Scientist: The target is NADH-quinone oxidoreductase subunit C from Planctomycetota: MTPEEIADILQTTFQDAVGVAEMGTSHPSVNVAADHWHDIAVFLRDDDRLRLNMLRCVSGVDLPDQSQIEIVYDLTSLRPPRIVGSYWTGDNEIAIRVKVPREGGHMPSVSDVWPSADWHEREVFDMLGVRFDGHPDLRRILCPDDWAGHPLRKDYEYPKEYHGIPGTPPSKPDPSGS

The starting minibinder is: SEERMIRALRAVVSSDNPEAKEAGLEVLADELGLSREEVEELIEAAIKEARKRGYDPGDYKPFKIFISMYYYYFPR

The predicted pose of the binder on its target:
Amino acid sequence: MTPEEIADILQTTFQDAVGVAEMGTSHPSVNVAADHWHDIAVFLRDDDRLRLNMLRCVSGVDLPDQSQIEIVYDLTSLRPPRIVGSYWTGDNEIAIRVKVPREGGHMPSVSDVWPSADWHEREVFDMLGVRFDGHPDLRRILCPDDWAGHPLRKDYEYPKEYHGIPGTPPSKPDPSGS
Amino acid sequence: SEERMIRALRAVVSSDNPEAKEAGLEVLADELGLSREEVEELIEAAIKEARKRGYDPGDYKPFKIFISMYYYYFPR
């Protein structure tokens, strides 16, 4: 099934909750409303045509000009069960984009839909400051607990020192990673 | 810790030194509570997905894919 066909299914099923589709890039994507994201996530995983059972990655994008953070969910289907000695990918893939306010932004956790979202939502919270409602243990995962601010924000300034040690940030993800 | 795992995966994927690759595999197996063979399968799957997406296997995005493979194959 093509990403365009997947987008058509989403638009038909969820109507106004599904926004702009971007199909003319190397990474086809569909925008969805944050307050419908959990229902849409369950549909994407469970619909017999889609079966997007694998969350490959979650990435946050700071959009200060829009006063928003965009969270990008990279979805694919893998054919379970695991086959020893071989690896294969599914036939369906699409990215989902969700925008939340840059200040005080929150959205539903999908860690009950895809287990890897537990880790990835913590990474987005840590790096960008987005909260995930219903996440079982939402706390920093890359930065120390007492680290000031969210390092992937575009206006972030690294401290000159941290506990008396001059300005070395933690291992930093690629800001452009989507 | 995640920092230990990020360094370990980079060593396995990108180092020219076989001893650094072996040390990286041991760190990943220890951190995840997996056998060496299980870690090797996860890394191979993660590299394949990273290359399919056009990412350099030694970068941070492949580490995130590796974590996703871990959660997919070894759910709690």

Colleague: Every structure and binding effect here is computed rather than measured.

Scientist: Would the binder candidate E44K+R53L outcompete the starting design?

Colleague: Yes, it is predicted to, and it becomes the baseline, which later mutations build on. In binder helix 3, Arg53 hydrogen-bonds to target His27 and forms a salt bridge with target Asp74, but sits near the target's positive Arg56. Leucine gives up those bonds and still packs against Arg56, plausibly relieving charge repulsion. Binder position 44 has no steady target contact either way, though neither mutation is tested alone.

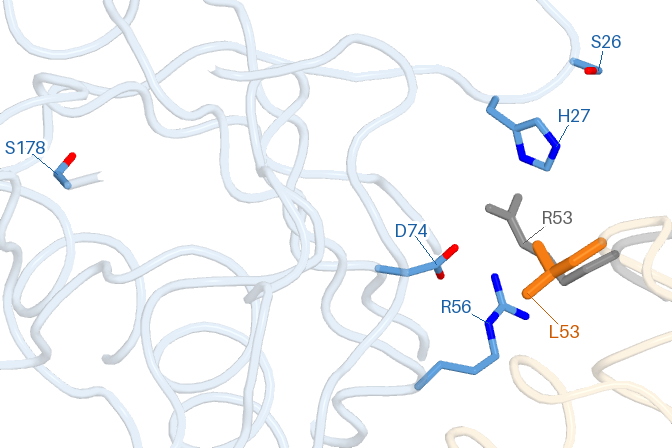
R53L, with the old side chain gray, the new one orange, and target residues including His27, Arg56 and Asp74 blue. In every panel, a dashed line is a polar contact in that particular model; a bond that most other predictions lack is treated as absent in the text.

Scientist: A45V would impair recognition of the target. True?

Colleague: True, predicted recognition is greatly impaired, so the baseline stays. Both alanine and valine at this helix 3 position rest against target Tyr87, while binder Glu2 loses its hydrogen bond to target Trp119. The branched valine may be too bulky here.

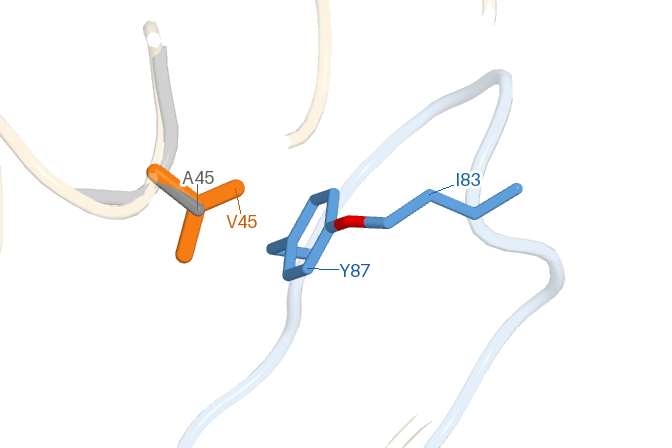
A45V beside target Ile83 and Tyr87.

Scientist: What is the expected effect of E41N+E49K on binding?

Colleague: It is expected to diminish binding sharply. In helix 3, binder Glu41 touches target Ile83 and Val84 and hydrogen-bonds to the backbone of Gly85. Binder Glu49 forms a salt bridge with target Arg56 and a hydrogen bond with Tyr87. The candidate has no reliable docked arrangement. Lysine facing Arg56 could turn attraction into repulsion, but either mutation may contribute.

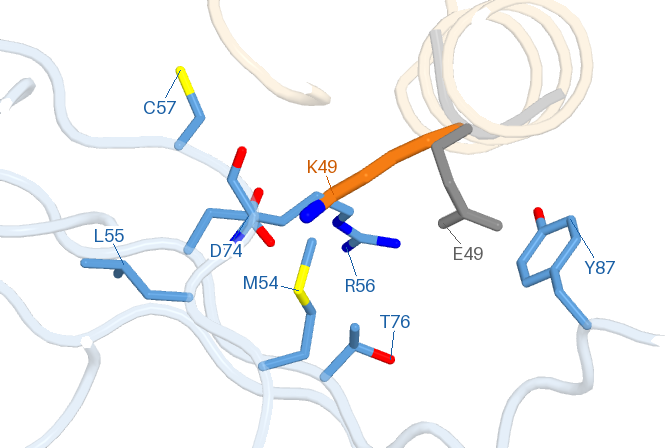
E49K laid onto the earlier design's pose, near target Arg56, Asp74 and Tyr87.

Scientist: Up, down or flat: how does S68D affect binding?

Colleague: Far down, in the prediction. Binder Ser68, in helix 4, hydrogen-bonds to target His120 and the backbone of target Leu55 and Arg56. With aspartate, the binder cannot be placed with confidence. This site probably suits a small, neutral hydroxyl better than a charged group that cannot donate hydrogen bonds.

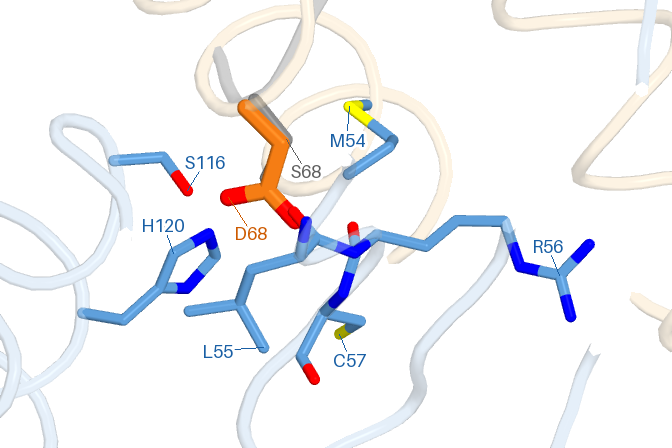
S68D laid onto the earlier design's pose, near target Leu55, Arg56 and His120.

Scientist: Would Y73F outcompete the baseline?

Colleague: Yes, the prediction favors it, and it joins E44K+R53L in the baseline. Binder Tyr73, in helix 4, lies against target Arg82 and Ile83. Phenylalanine keeps both and adds target Val84 and Tyr87, while binder Leu42 also reaches Val84. Shedding the hydroxyl may let the ring settle into this largely nonpolar patch.

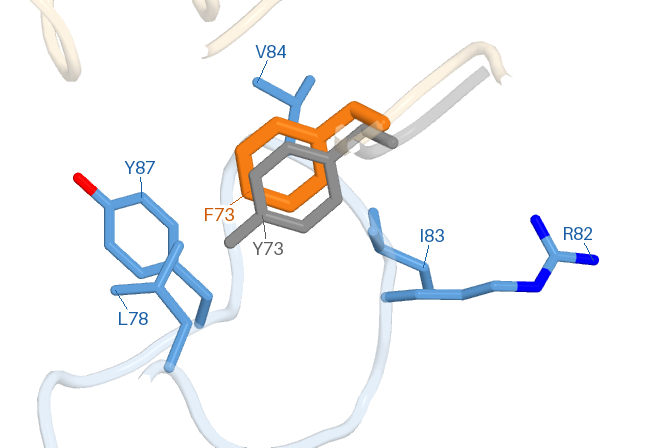
Y73F among target Arg82, Ile83, Val84 and Tyr87.

Scientist: A45V+Y72F would impair recognition. True?

Colleague: True, modelled recognition suffers badly, so neither is kept. Binder position 45 still touches target Tyr87. In helix 4, Phe72 retains the tyrosine's contacts with target Met54 and Leu78 and adds Asn53. Valine is suspect given its earlier result, and the effect of Y72F alone is unknown.

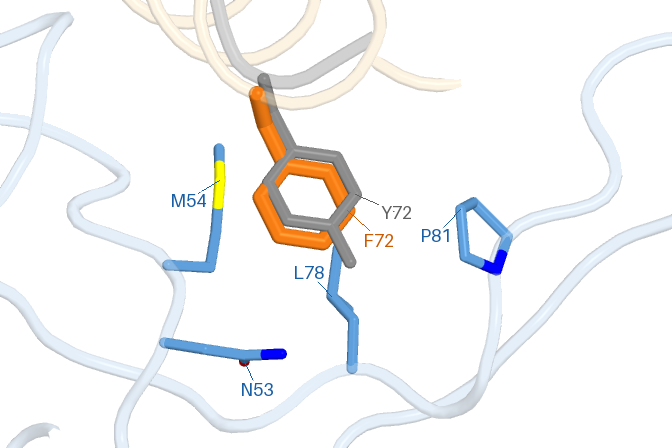
Y72F beside target Asn53, Met54 and Leu78.

Scientist: What is expected from A45V alone on this baseline?

Colleague: Much weaker predicted binding again, so valine needs no second mutation to do harm. It meets target Tyr87 as alanine does, but binder Glu41 loses target Gly85, and binder Glu2 loses its hydrogen bond to target Trp119. The extra bulk may shift how the binder sits.

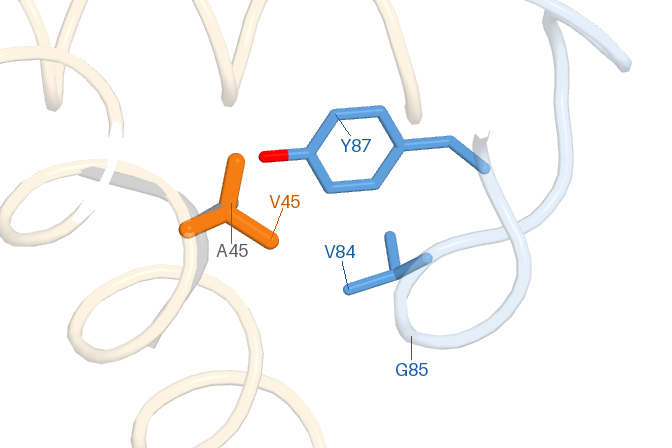
A45V near target Val84, Gly85 and Tyr87.

Scientist: Up, down or flat for E3M+I6H?

Colleague: Flat, as computed, so the baseline stands. In helix 1, binder Glu3 touches target Ser171, whereas methionine only grazes target Leu142. Binder Ile6 just brushes that leucine, and histidine makes no lasting contact. Both positions appear peripheral.

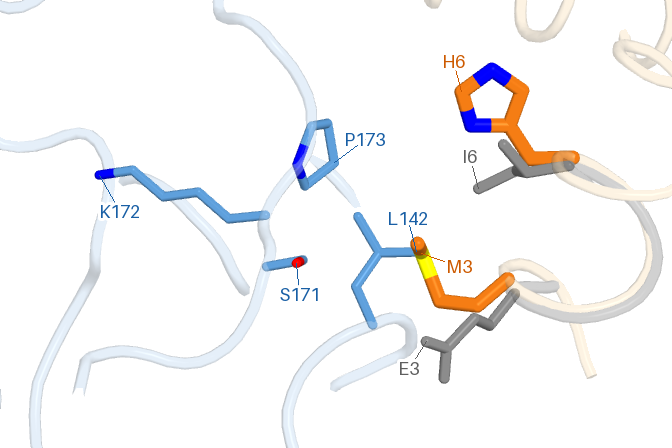
E3M+I6H near target Leu142 and Ser171.

Scientist: Would K64P outcompete the baseline?

Colleague: No, it is predicted to lose heavily. Binder Lys64, in helix 4, packs against target Cys57, Trp119 and His120, hydrogen-bonds to the backbone of Val58, and forms a salt bridge with Glu123. The candidate yields no trustworthy complex. Proline cannot supply those polar bonds and may also distort the helix.

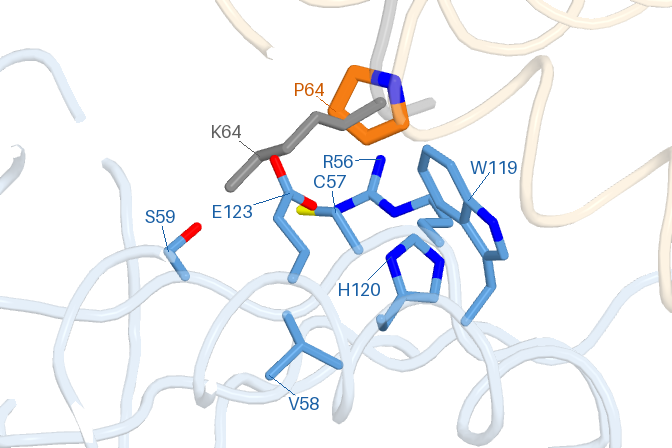
K64P among target Cys57, Val58, Trp119, His120 and Glu123.

Scientist: E3A would impair recognition. True?

Colleague: Not true; predicted recognition stays steady, and the baseline is unchanged. Alanine gives up binder Glu3's contact with target Ser171 without a stable replacement, suggesting that this contact contributes little.

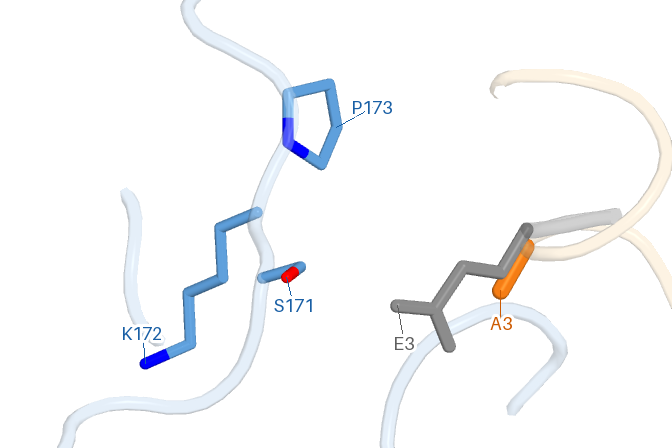
E3A near target Ser171, Lys172 and Pro173.

Scientist: In short, what should Y72S do to binding?

Colleague: It is expected to diminish binding greatly. Binder Tyr72 lies against target Met54 and Leu78, and with serine the binder's placement becomes uncertain. Serine retains a hydroxyl but is probably too small and polar to cover those hydrophobic side chains.

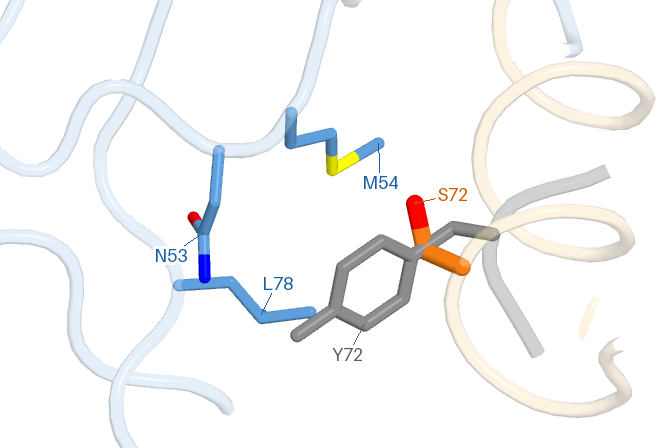
Y72S beside target Asn53, Met54 and Leu78.

Scientist: Does E2Y send binding up, down or leave it flat?

Colleague: Flat, by prediction, so it is not carried forward. Binder Glu2, in helix 1, touches target Trp119, Ile141 and Leu142 and hydrogen-bonds to the tryptophan. Tyrosine still packs against Trp119 and Ile141 but loses the bond and the leucine contact. Its broad ring may compensate.

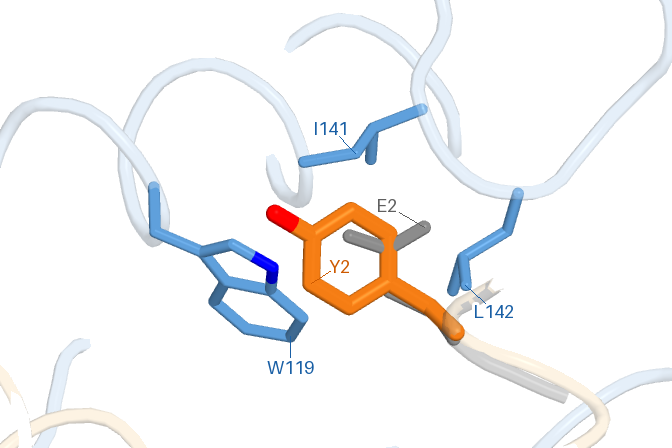
E2Y beside target Trp119, Ile141 and Leu142.

Scientist: Would S68N outcompete the baseline?

Colleague: No, it falls far behind in the prediction. No dependable binding arrangement emerges to replace binder Ser68's bonds to target Leu55, Arg56 and His120. Asparagine is neutral and can donate hydrogen bonds, yet fares badly like aspartate, which suggests that size is a limit here.

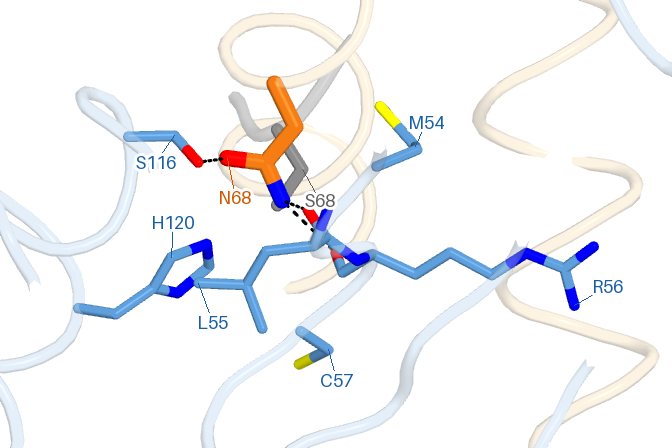
S68N near target Leu55, Arg56 and His120.

Scientist: E2T+E41A would impair recognition. True?

Colleague: Not true; computed recognition is about the same, and the baseline holds. Binder Thr2 loses target Trp119, but keeps Leu142 and hydrogen-bonds to the backbone of Ile141. Binder Ala41 keeps target Val84 and loses Gly85. Neither glutamate seems essential, although the two effects could offset each other.

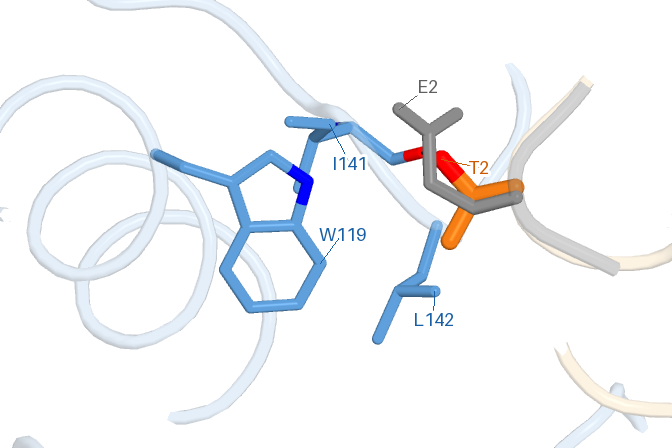
E2T beside target Trp119, Ile141 and Leu142.

Scientist: What is the expected effect of F73A?

Colleague: A large drop in predicted binding. Binder Phe73 spans target Arg82, Ile83, Val84 and Tyr87, whereas alanine scarcely reaches Arg82. Together with Y73F, this suggests that the patch rewards a side chain that is both large and nonpolar.

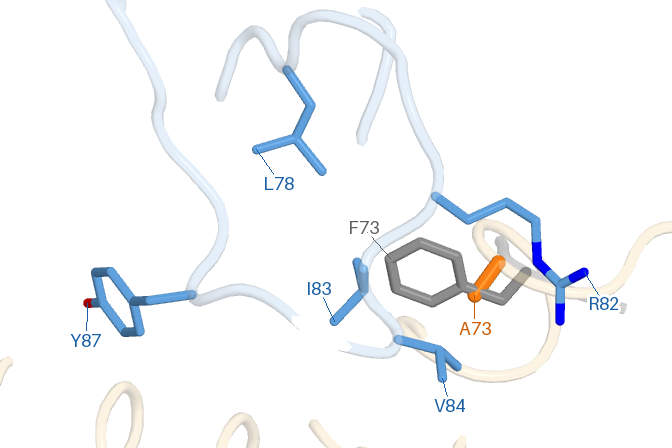
F73A among target Arg82, Ile83, Val84 and Tyr87.

Scientist: Up, down or flat for K64L?

Colleague: Steeply down, as modelled, with no convincing bound position. Leucine suits a helix but cannot reproduce binder Lys64's bonds to target Glu123 and Val58. Since leucine and proline both fare badly, losing lysine's charged tip is a plausible common cause.

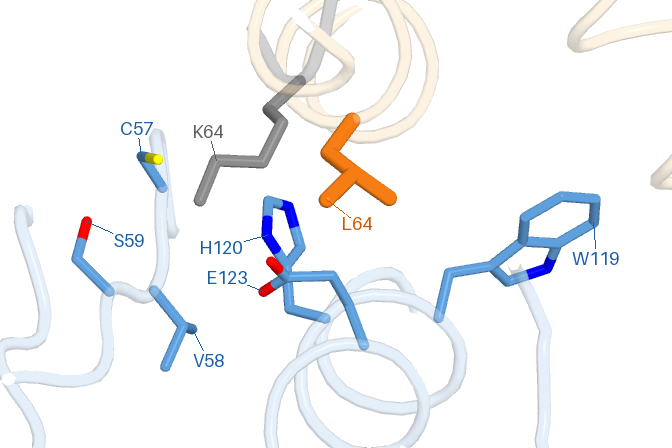
K64L among target Val58, Trp119, His120 and Glu123.

Scientist: Would S68W+Y71T outcompete the baseline?

Colleague: No, it is predicted to lose by a wide margin, and its docking is unresolved. Tryptophan probably crowds binder Ser68's site by target Leu55, Arg56 and His120. Threonine removes the helix 4 ring, Tyr71, that covers target Pro115, Ser116 and Trp119. The two effects cannot be separated.

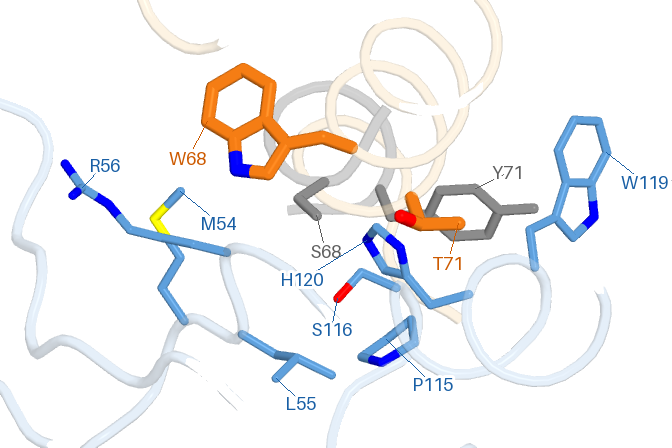
S68W+Y71T near target Leu55, Arg56, Pro115, Ser116, Trp119 and His120.

Scientist: I6V+D59Q would impair recognition. True?

Colleague: True, predicted recognition is impaired. Binder Val6 loses isoleucine's faint contact with target Leu142. In a binder loop, Asp59 has no steady target partner, and glutamine only skims target Gly177. Binder Glu2 loses its hydrogen bond to target Trp119, but evenly matched candidates lose that too, so the contacts do not explain this decline.

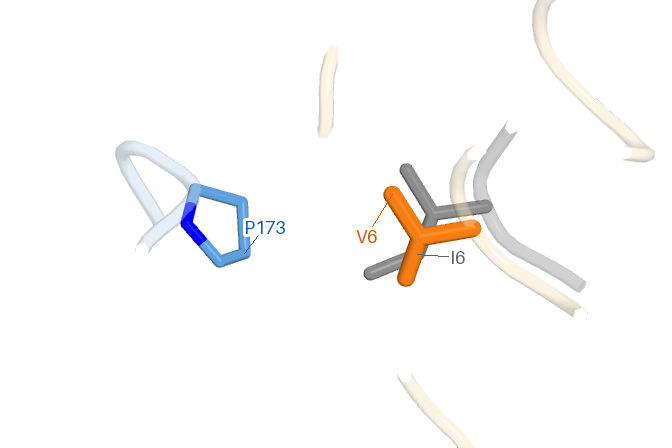
I6V with target Pro173.

Scientist: Which design is best overall?

Colleague: E44K+R53L+Y73F, which is predicted to bind far better than the start and has a confidently modelled interface: SEERMIRALRAVVSSDNPEAKEAGLEVLADELGLSREEVEELIKAAIKEARKLGYDPGDYKPFKIFISMYYYFFPR

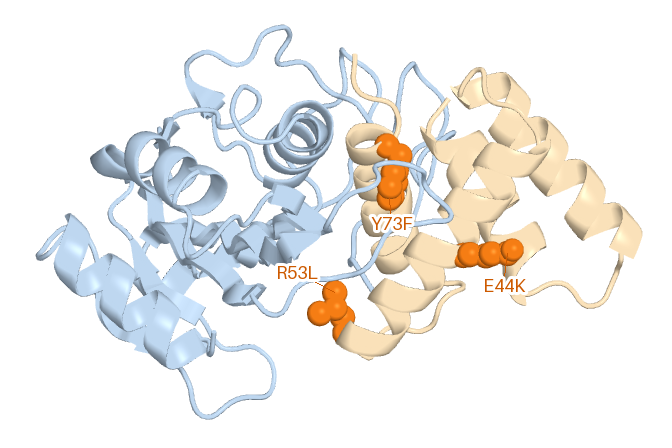
The whole final complex, with the target pale blue, the binder pale orange and the E44K+R53L+Y73F side chains as orange spheres.

Scientist: What does this target want from a binder?

Colleague: The predictions favor an interface centered on binder helix 4, with a long, positive Lys64 reaching target Glu123 and a small Ser68 bonding to the target's backbone and His120. Around them they favor rings: binder Tyr72 against target Met54 and Leu78, binder Phe73 against target Ile83, Val84 and Tyr87, and probably binder Tyr71 against target Trp119, though it is never changed alone.

In binder helix 3, they favor a small Ala45 against target Tyr87 and, on evidence from paired mutations, acidic Glu49 and nonpolar Leu53 beside target Arg56. Binder positions 2 and 3 are more forgiving. The predictions argue against enlarging binder positions 45 or 68, shrinking 72 or 73, removing the charge at 64 and, more tentatively, placing positive charge next to target Arg56.